# Editing a minibinder for EutP, one side chain at a time

The target is the ethanolamine utilization protein EutP from Bacillota.

Target sequence: MDKIMLVGPVGAGKTTLKQALDGQPLEYSKTQAVEYEGRIIDTPGEFIQHRRFYNSLQNLSTDASIICLVLPANLTGQVYSPTFAMLFSVPVIGVITKIDLSTVEDIEQAEFELKQAGAERIFSISSIEGTGLIELKDFLERGVG

Starting binder sequence: GREEFLREKAEELVEELAELAKEYDRRELAIAVDLAGWEVLMELEPEDRLEFIKLFKEVARDYARENPSPENRRLAEIVEKTAELWRERFSR

This is the structural model for those sequences.
Amino acid sequence: MDKIMLVGPVGAGKTTLKQALDGQPLEYSKTQAVEYEGRIIDTPGEFIQHRRFYNSLQNLSTDASIICLVLPANLTGQVYSPTFAMLFSVPVIGVITKIDLSTVEDIEQAEFELKQAGAERIFSISSIEGTGLIELKDFLERGVG
Amino acid sequence: GREEFLREKAEELVEELAELAKEYDRRELAIAVDLAGWEVLMELEPEDRLEFIKLFKEVARDYARENPSPENRRLAEIVEKTAELWRERFSR
């Protein structure tokens, strides 16, 4: 089973993202639901704040086919160091959450942070409106390119 | 003063990384520089970060000059590249 590892700070909306993914049909098949239960490796938000936990992130990632760096656009601090994705030996993407609560400038800063951290692709989503979720689900189901 | 405090932190960090540089390859060292340096940067007040980055580059360069070796030159090169990435982050 290809597993998706979610990484992100406390309050990033990882649980909400998981729930939103479960509720969205795949773009290519409106009548086929893809269940994400058991396919998500969740990580404590505190794990990205201290380098003592980074071996744990690496160990968890060995079960994953893709890493999603989740970043709420309305966060006012710095989260991911510029080489953060180097911790992982599998593809890393970025998922910007809470765009419905964020300014354009906030979203642009989140994109810059995730790109600098090494994310290969970046998706911006609103869980309330479902914006961006179909594109993300399509990417996740077609596998890492 | 404040500059002396930041320089002392940079010196301590460079000394730690120089010991790792004796055993780490380039990839391992680049990760170590970024993660250890990022931890220091997040502990500093935001207004001190750019000055620390400047001092960290200077200290690593001086360390390699005073202790010439392939591993210390590699450390100084990695510090230069990583510090520029940090500077870009905090200058936006």

All structures and binding effects described here are computational predictions, with no laboratory measurements behind them.

## 1. What does D34A do in helix 2?

Prediction: Computed binding is essentially unchanged, and the starting design remains the reference, the best design so far.

The binder's Asp34 hydrogen-bonds to target Ser81 and Thr83, including the backbone of Thr83. Alanine cannot make these bonds and only grazes target Pro82 and Thr83. The bonds may do little more than repay the cost of pulling a charged group out of water.

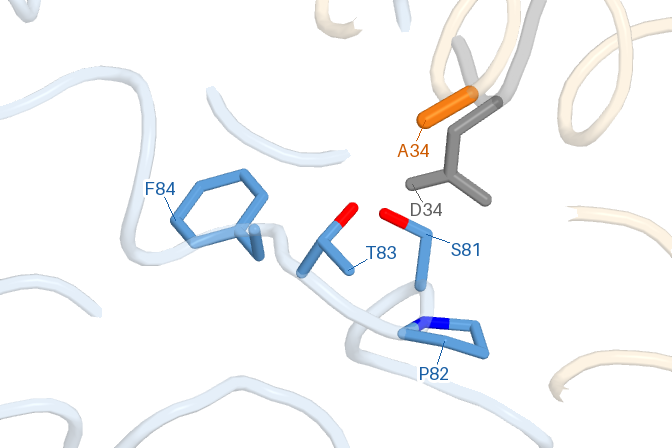
D34A beside target Ser81, Pro82 and Thr83, with the old side chain gray, the new one orange and target residues blue. Throughout, dashed lines are the polar contacts of just the one model drawn; the text goes by what most predictions agree on, which may be fewer bonds.

## 2. How does R89Y fare in helix 4?

Prediction: Modelled affinity falls, so the edit is dropped.

The binder's Arg89 forms a salt bridge with target Glu113 and hydrogen bonds with target Gln116 and the Tyr80 backbone. Tyrosine lies against target Gln78, Pro82, Phe112 and Gln116 but makes none of those polar links, and binder Asp34 and Leu85 also lose contacts. Aromatic packing appears to be poor compensation.

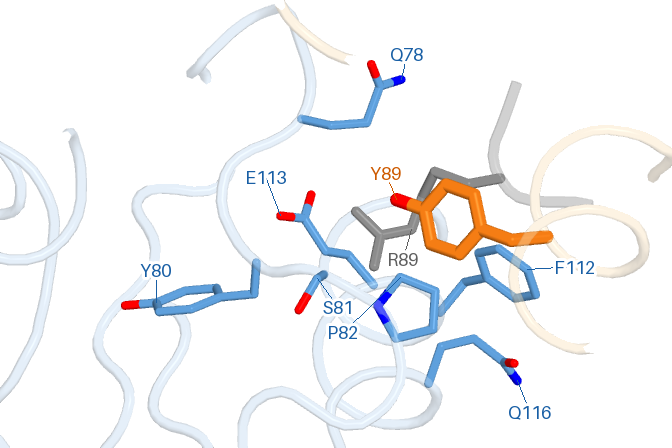
R89Y among target Gln78, Tyr80, Pro82, Phe112, Glu113 and Gln116.

## 3. What follows from R61E in helix 3?

Prediction: The edit is computed to be favorable, and this mutant becomes the reference.

Neither arginine nor glutamate at binder position 61 keeps a steady contact with EutP, so contacts do not explain the gain. The charge reversal might act through longer-range electrostatics or the binder's own fold.

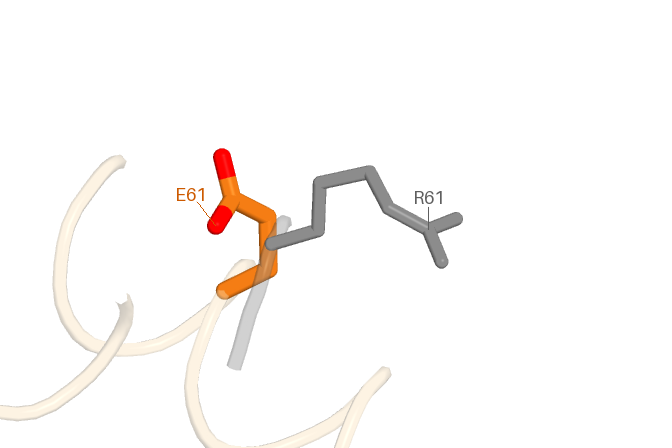
R61E, with no target residue near enough to draw.

## 4. How does helix 2 respond to L35P?

Prediction: Computed binding is improved, and L35P joins R61E in the reference.

The binder's Leu35 rests against target Tyr54 and Leu87, while proline keeps only the Tyr54 contact. Proline usually strains a helix, and losing a contact does not explain a gain. One possibility is that it adjusts how helix 2 sits on the target.

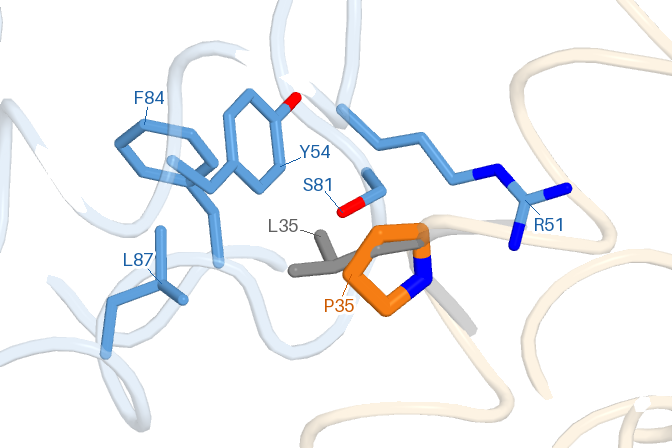
L35P near target Arg51, Tyr54 and Leu87.

## 5. What happens with T82K in helix 4?

Prediction: Modelled affinity falls sharply, and the binder keeps Thr82.

The threonine has no lasting contact with the target. Lysine reaches target Thr83 and hydrogen-bonds to it, while binder Asp34 loses its bonds to that residue and binder Glu88 meets target Phe112. Since D34A gives up those bonds with little effect, the cost may lie in fitting a long, charged side chain here.

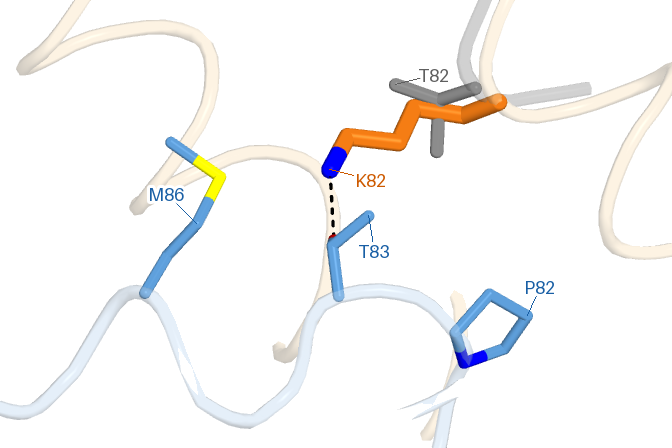
T82K with target Pro82, Thr83 and Met86.

## 6. What is the effect of R89S?

Prediction: The edit is expected to destabilize the complex greatly, and the reference stands.

In the reference, binder Arg89 stretches across target Gln78, Phe112, Glu113 and Gln116, combining packing with hydrogen bonds and a salt bridge. Serine retains only a hydrogen bond to Gln116. It is polar, but probably too short to span this patch.

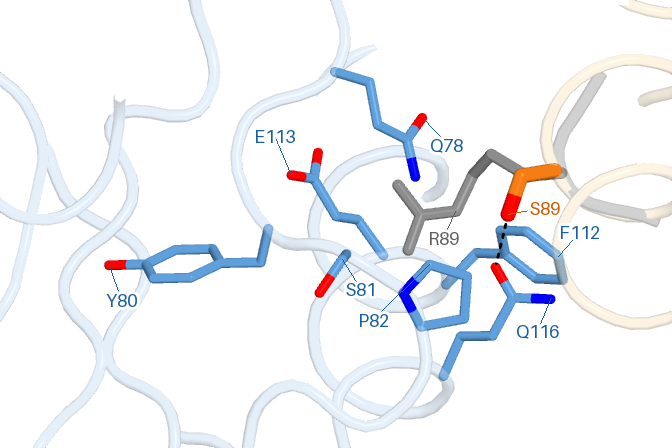
R89S facing target Gln78, Tyr80, Phe112, Glu113 and Gln116.

## 7. What does A36E do in helix 2?

Prediction: This mutant is far inferior by the score and is set aside.

The binder's Ala36 sits against target Arg51. Glutamate keeps that contact and adds a salt bridge, while binder Asp34 loses its bond to the target Thr83 backbone. Arg51 already has an acidic partner in binder Glu39, so another acid may crowd the site or repel its neighbor.

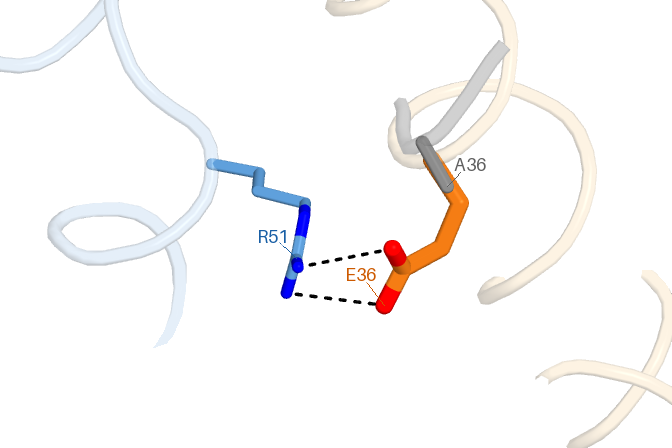
A36E next to target Arg51.

## 8. How does A36D compare with the reference?

Prediction: Computed binding is greatly reduced, so the binder retains Ala36.

Aspartate also adds a salt bridge to alanine's contact with target Arg51. Meanwhile, binder Glu39 loses its bond to the Arg51 backbone, and binder Arg89 loses its salt bridge with target Glu113. Both acids seem to disturb more than their new ion pair is worth.

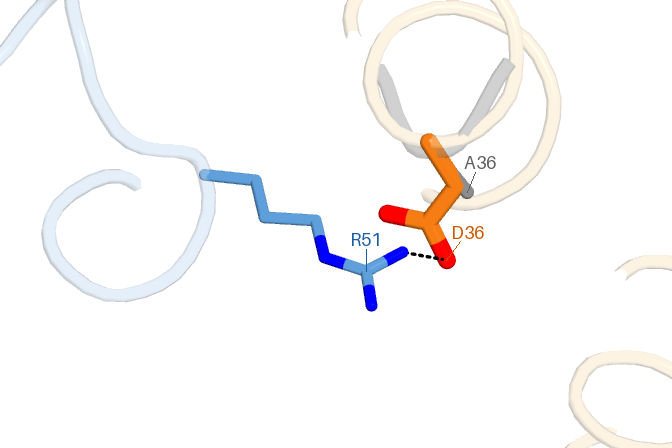
A36D alongside target Arg51.

## 9. What comes of D34N?

Prediction: The edit is computed to be unfavorable and is not kept.

Asparagine preserves aspartate's hydrogen bond to target Ser81 but trades those to target Thr83 for one to the Pro82 backbone. Binder Trp38 also loses contact with target Tyr80, and binder Arg89 loses its salt bridge. The amide, which can donate hydrogen bonds, may nudge the interface into a poorer arrangement.

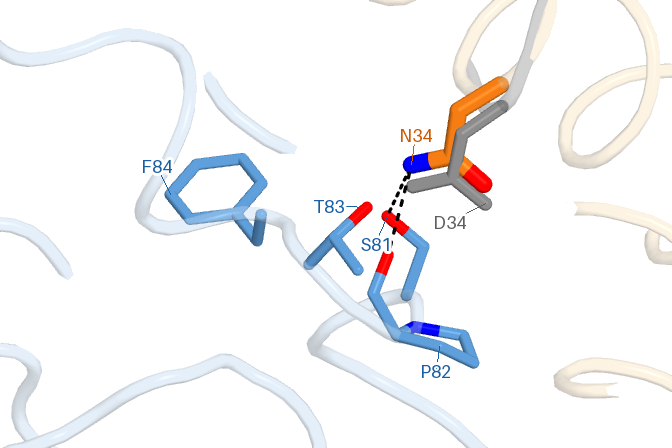
D34N by target Ser81, Pro82, Thr83 and Phe84.

## 10. What does R89Y do on top of R61E+L35P?

Prediction: Modelled affinity falls steeply, leaving the reference as it is.

This mutant cannot be placed on EutP with confidence, so its contacts cannot be described. Losing the binder arginine's polar links to target Gln78, Tyr80, Glu113 and Gln116 is a plausible cause.

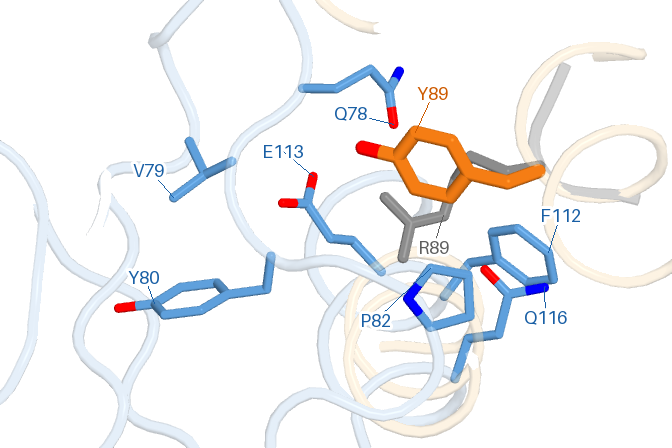
R89Y laid onto the earlier design's pose, with target Gln78, Tyr80, Phe112, Glu113 and Gln116.

## 11. How does E39K play out in helix 2?

Prediction: The edit is computed to be strongly unfavorable, and the binder keeps Glu39.

The glutamate engages target Arg51 through packing, a salt bridge and a hydrogen bond to its backbone. Lysine finds no stable partner on the target, as might be expected of a positive charge facing arginine. Binder Pro35 now touches Arg51, but binder Asp34 and Arg89 both lose polar contacts.

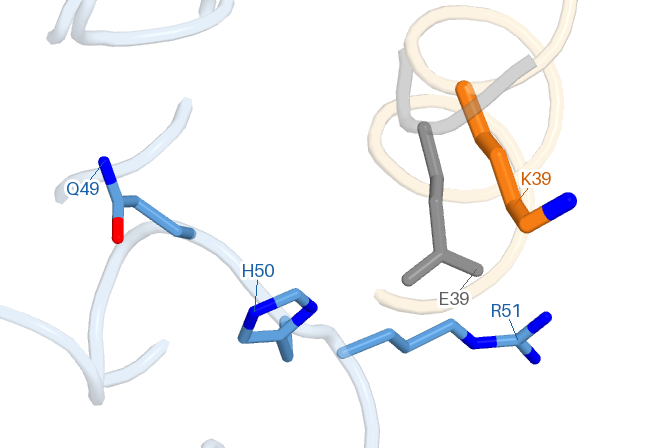
E39K near target Gln49, His50 and Arg51.

## 12. What about D34V?

Prediction: Computed binding is much reduced, and the edit is discarded.

Valine gives up aspartate's hydrogen bonds and only brushes target Ser81, Pro82 and Thr83, while binder Ala30 gains contact with target Met86. Alanine loses the same bonds without penalty in the starting design, so valine's branched shape, awkward in a helix, may be the problem.

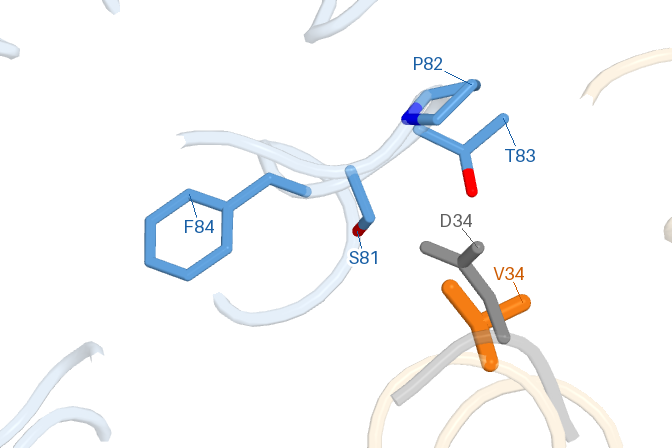
D34V opposite target Ser81, Pro82 and Thr83.

## 13. What is the result of W86Y in helix 4?

Prediction: Modelled affinity rises, and the reference becomes R61E+L35P+W86Y.

Both tryptophan and tyrosine at binder position 86 lie against target Pro82, a common pairing of aromatic ring and proline. The unchanged contact does not explain the gain, though the smaller ring may fit more comfortably.

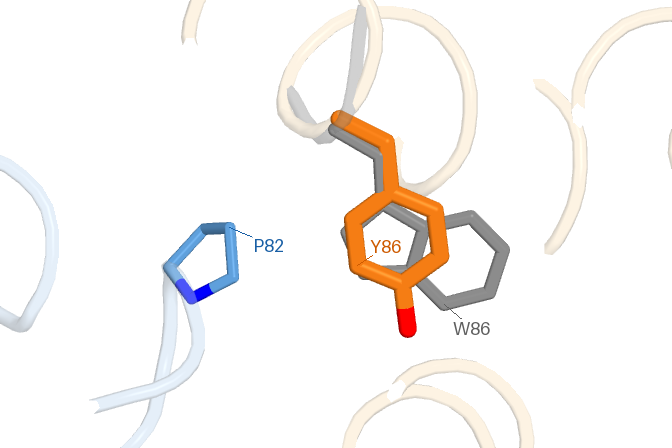
W86Y beside target Pro82.

## 14. How does W38I fare in helix 2?

Prediction: By the score, the mutant is far inferior, so the binder's Trp38 stays.

Tryptophan covers Gln78, Tyr80, Ser81 and Pro82 of a target loop. The isoleucine mutant yields no reliable binding arrangement to inspect. A smaller, branched side chain probably cannot replace that broad, flat surface.

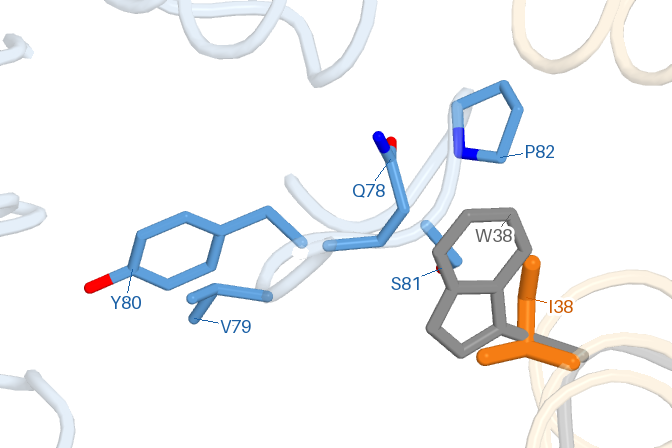
W38I overlaid on the earlier design's pose, with target Gln78, Tyr80, Ser81 and Pro82.

## 15. What does D34N do with W86Y in place?

Prediction: It is again computed to destabilize the complex and is left out.

As before, asparagine keeps the bond to target Ser81 and swaps those to target Thr83 for one to the Pro82 backbone. This time no other contacts disappear, so the wider losses seen earlier cannot be the whole explanation.

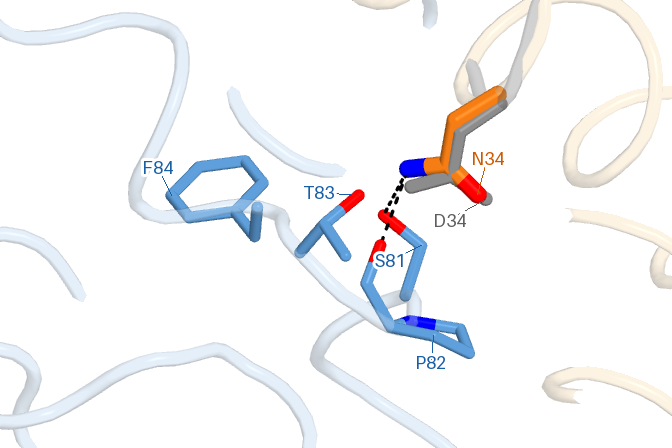
D34N with target Ser81, Pro82, Thr83 and Phe84.

## 16. Where does D34S land?

Prediction: Computed binding is about the same, and the reference keeps Asp34.

Serine replaces aspartate's bonds to target Ser81 and Thr83 with one to the Pro82 backbone. Binder Ala30 and Leu85 gain packing against target Met86 and Gln116, respectively. Asparagine bonds to Pro82 too, so serine's tolerance, like alanine's, may come from its small size.

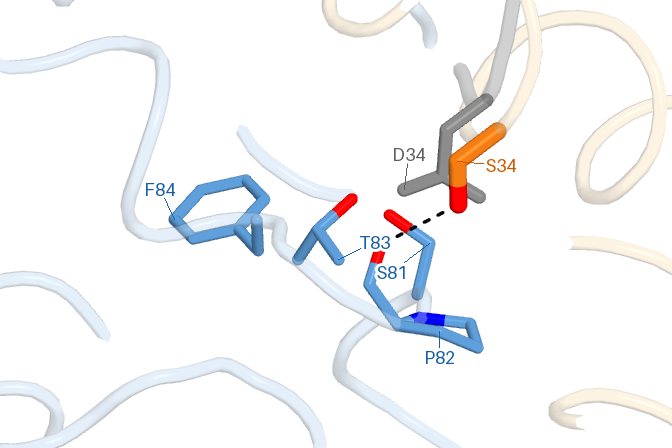
D34S near target Ser81, Pro82 and Thr83.

## What does EutP want from a binder?

The best design is R61E+L35P+W86Y. It is far superior to the start by the score, and its interface is predicted with confidence.

Final binder sequence: GREEFLREKAEELVEELAELAKEYDRRELAIAVDPAGWEVLMELEPEDRLEFIKLFKEVAEDYARENPSPENRRLAEIVEKTAELYRERFSR

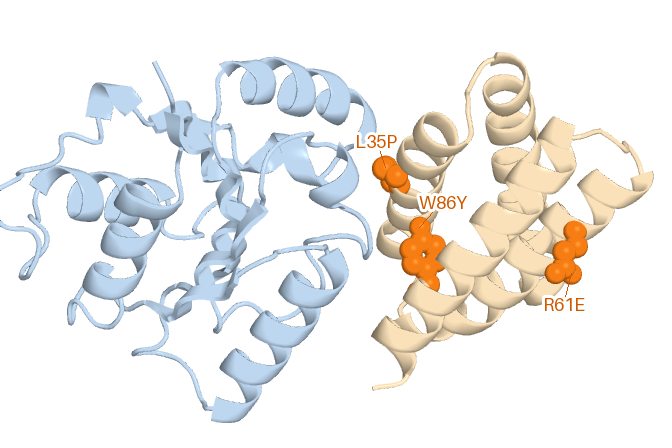
The final complex, with EutP pale blue, the binder pale orange and the R61E+L35P+W86Y side chains as orange spheres.

The predictions favor an interface carried mainly by binder helices 2 and 4. They favor a broad tryptophan at position 38 against the target loop from Gln78 to Pro82, and tyrosine over tryptophan at 86. At 89 they favor arginine over serine or tyrosine. In the final model it packs against target Phe112 and Glu113 and hydrogen-bonds to Gln78, Gln116 and the Tyr80 backbone, though its salt bridge is absent.

Around target Arg51, the predictions favor binder Glu39 with a small Ala36, and argue against lysine at 39 or an extra acid at 36. Binder position 34 accepts aspartate, alanine or serine in the backgrounds tried, while asparagine and valine lower predicted affinity, as does lysine at 82. Binder Pro35 and Glu61 are favored for reasons the contacts leave open. A new hydrogen bond or salt bridge does not by itself ensure better predicted binding, so weigh each against what the surrounding interface gives up.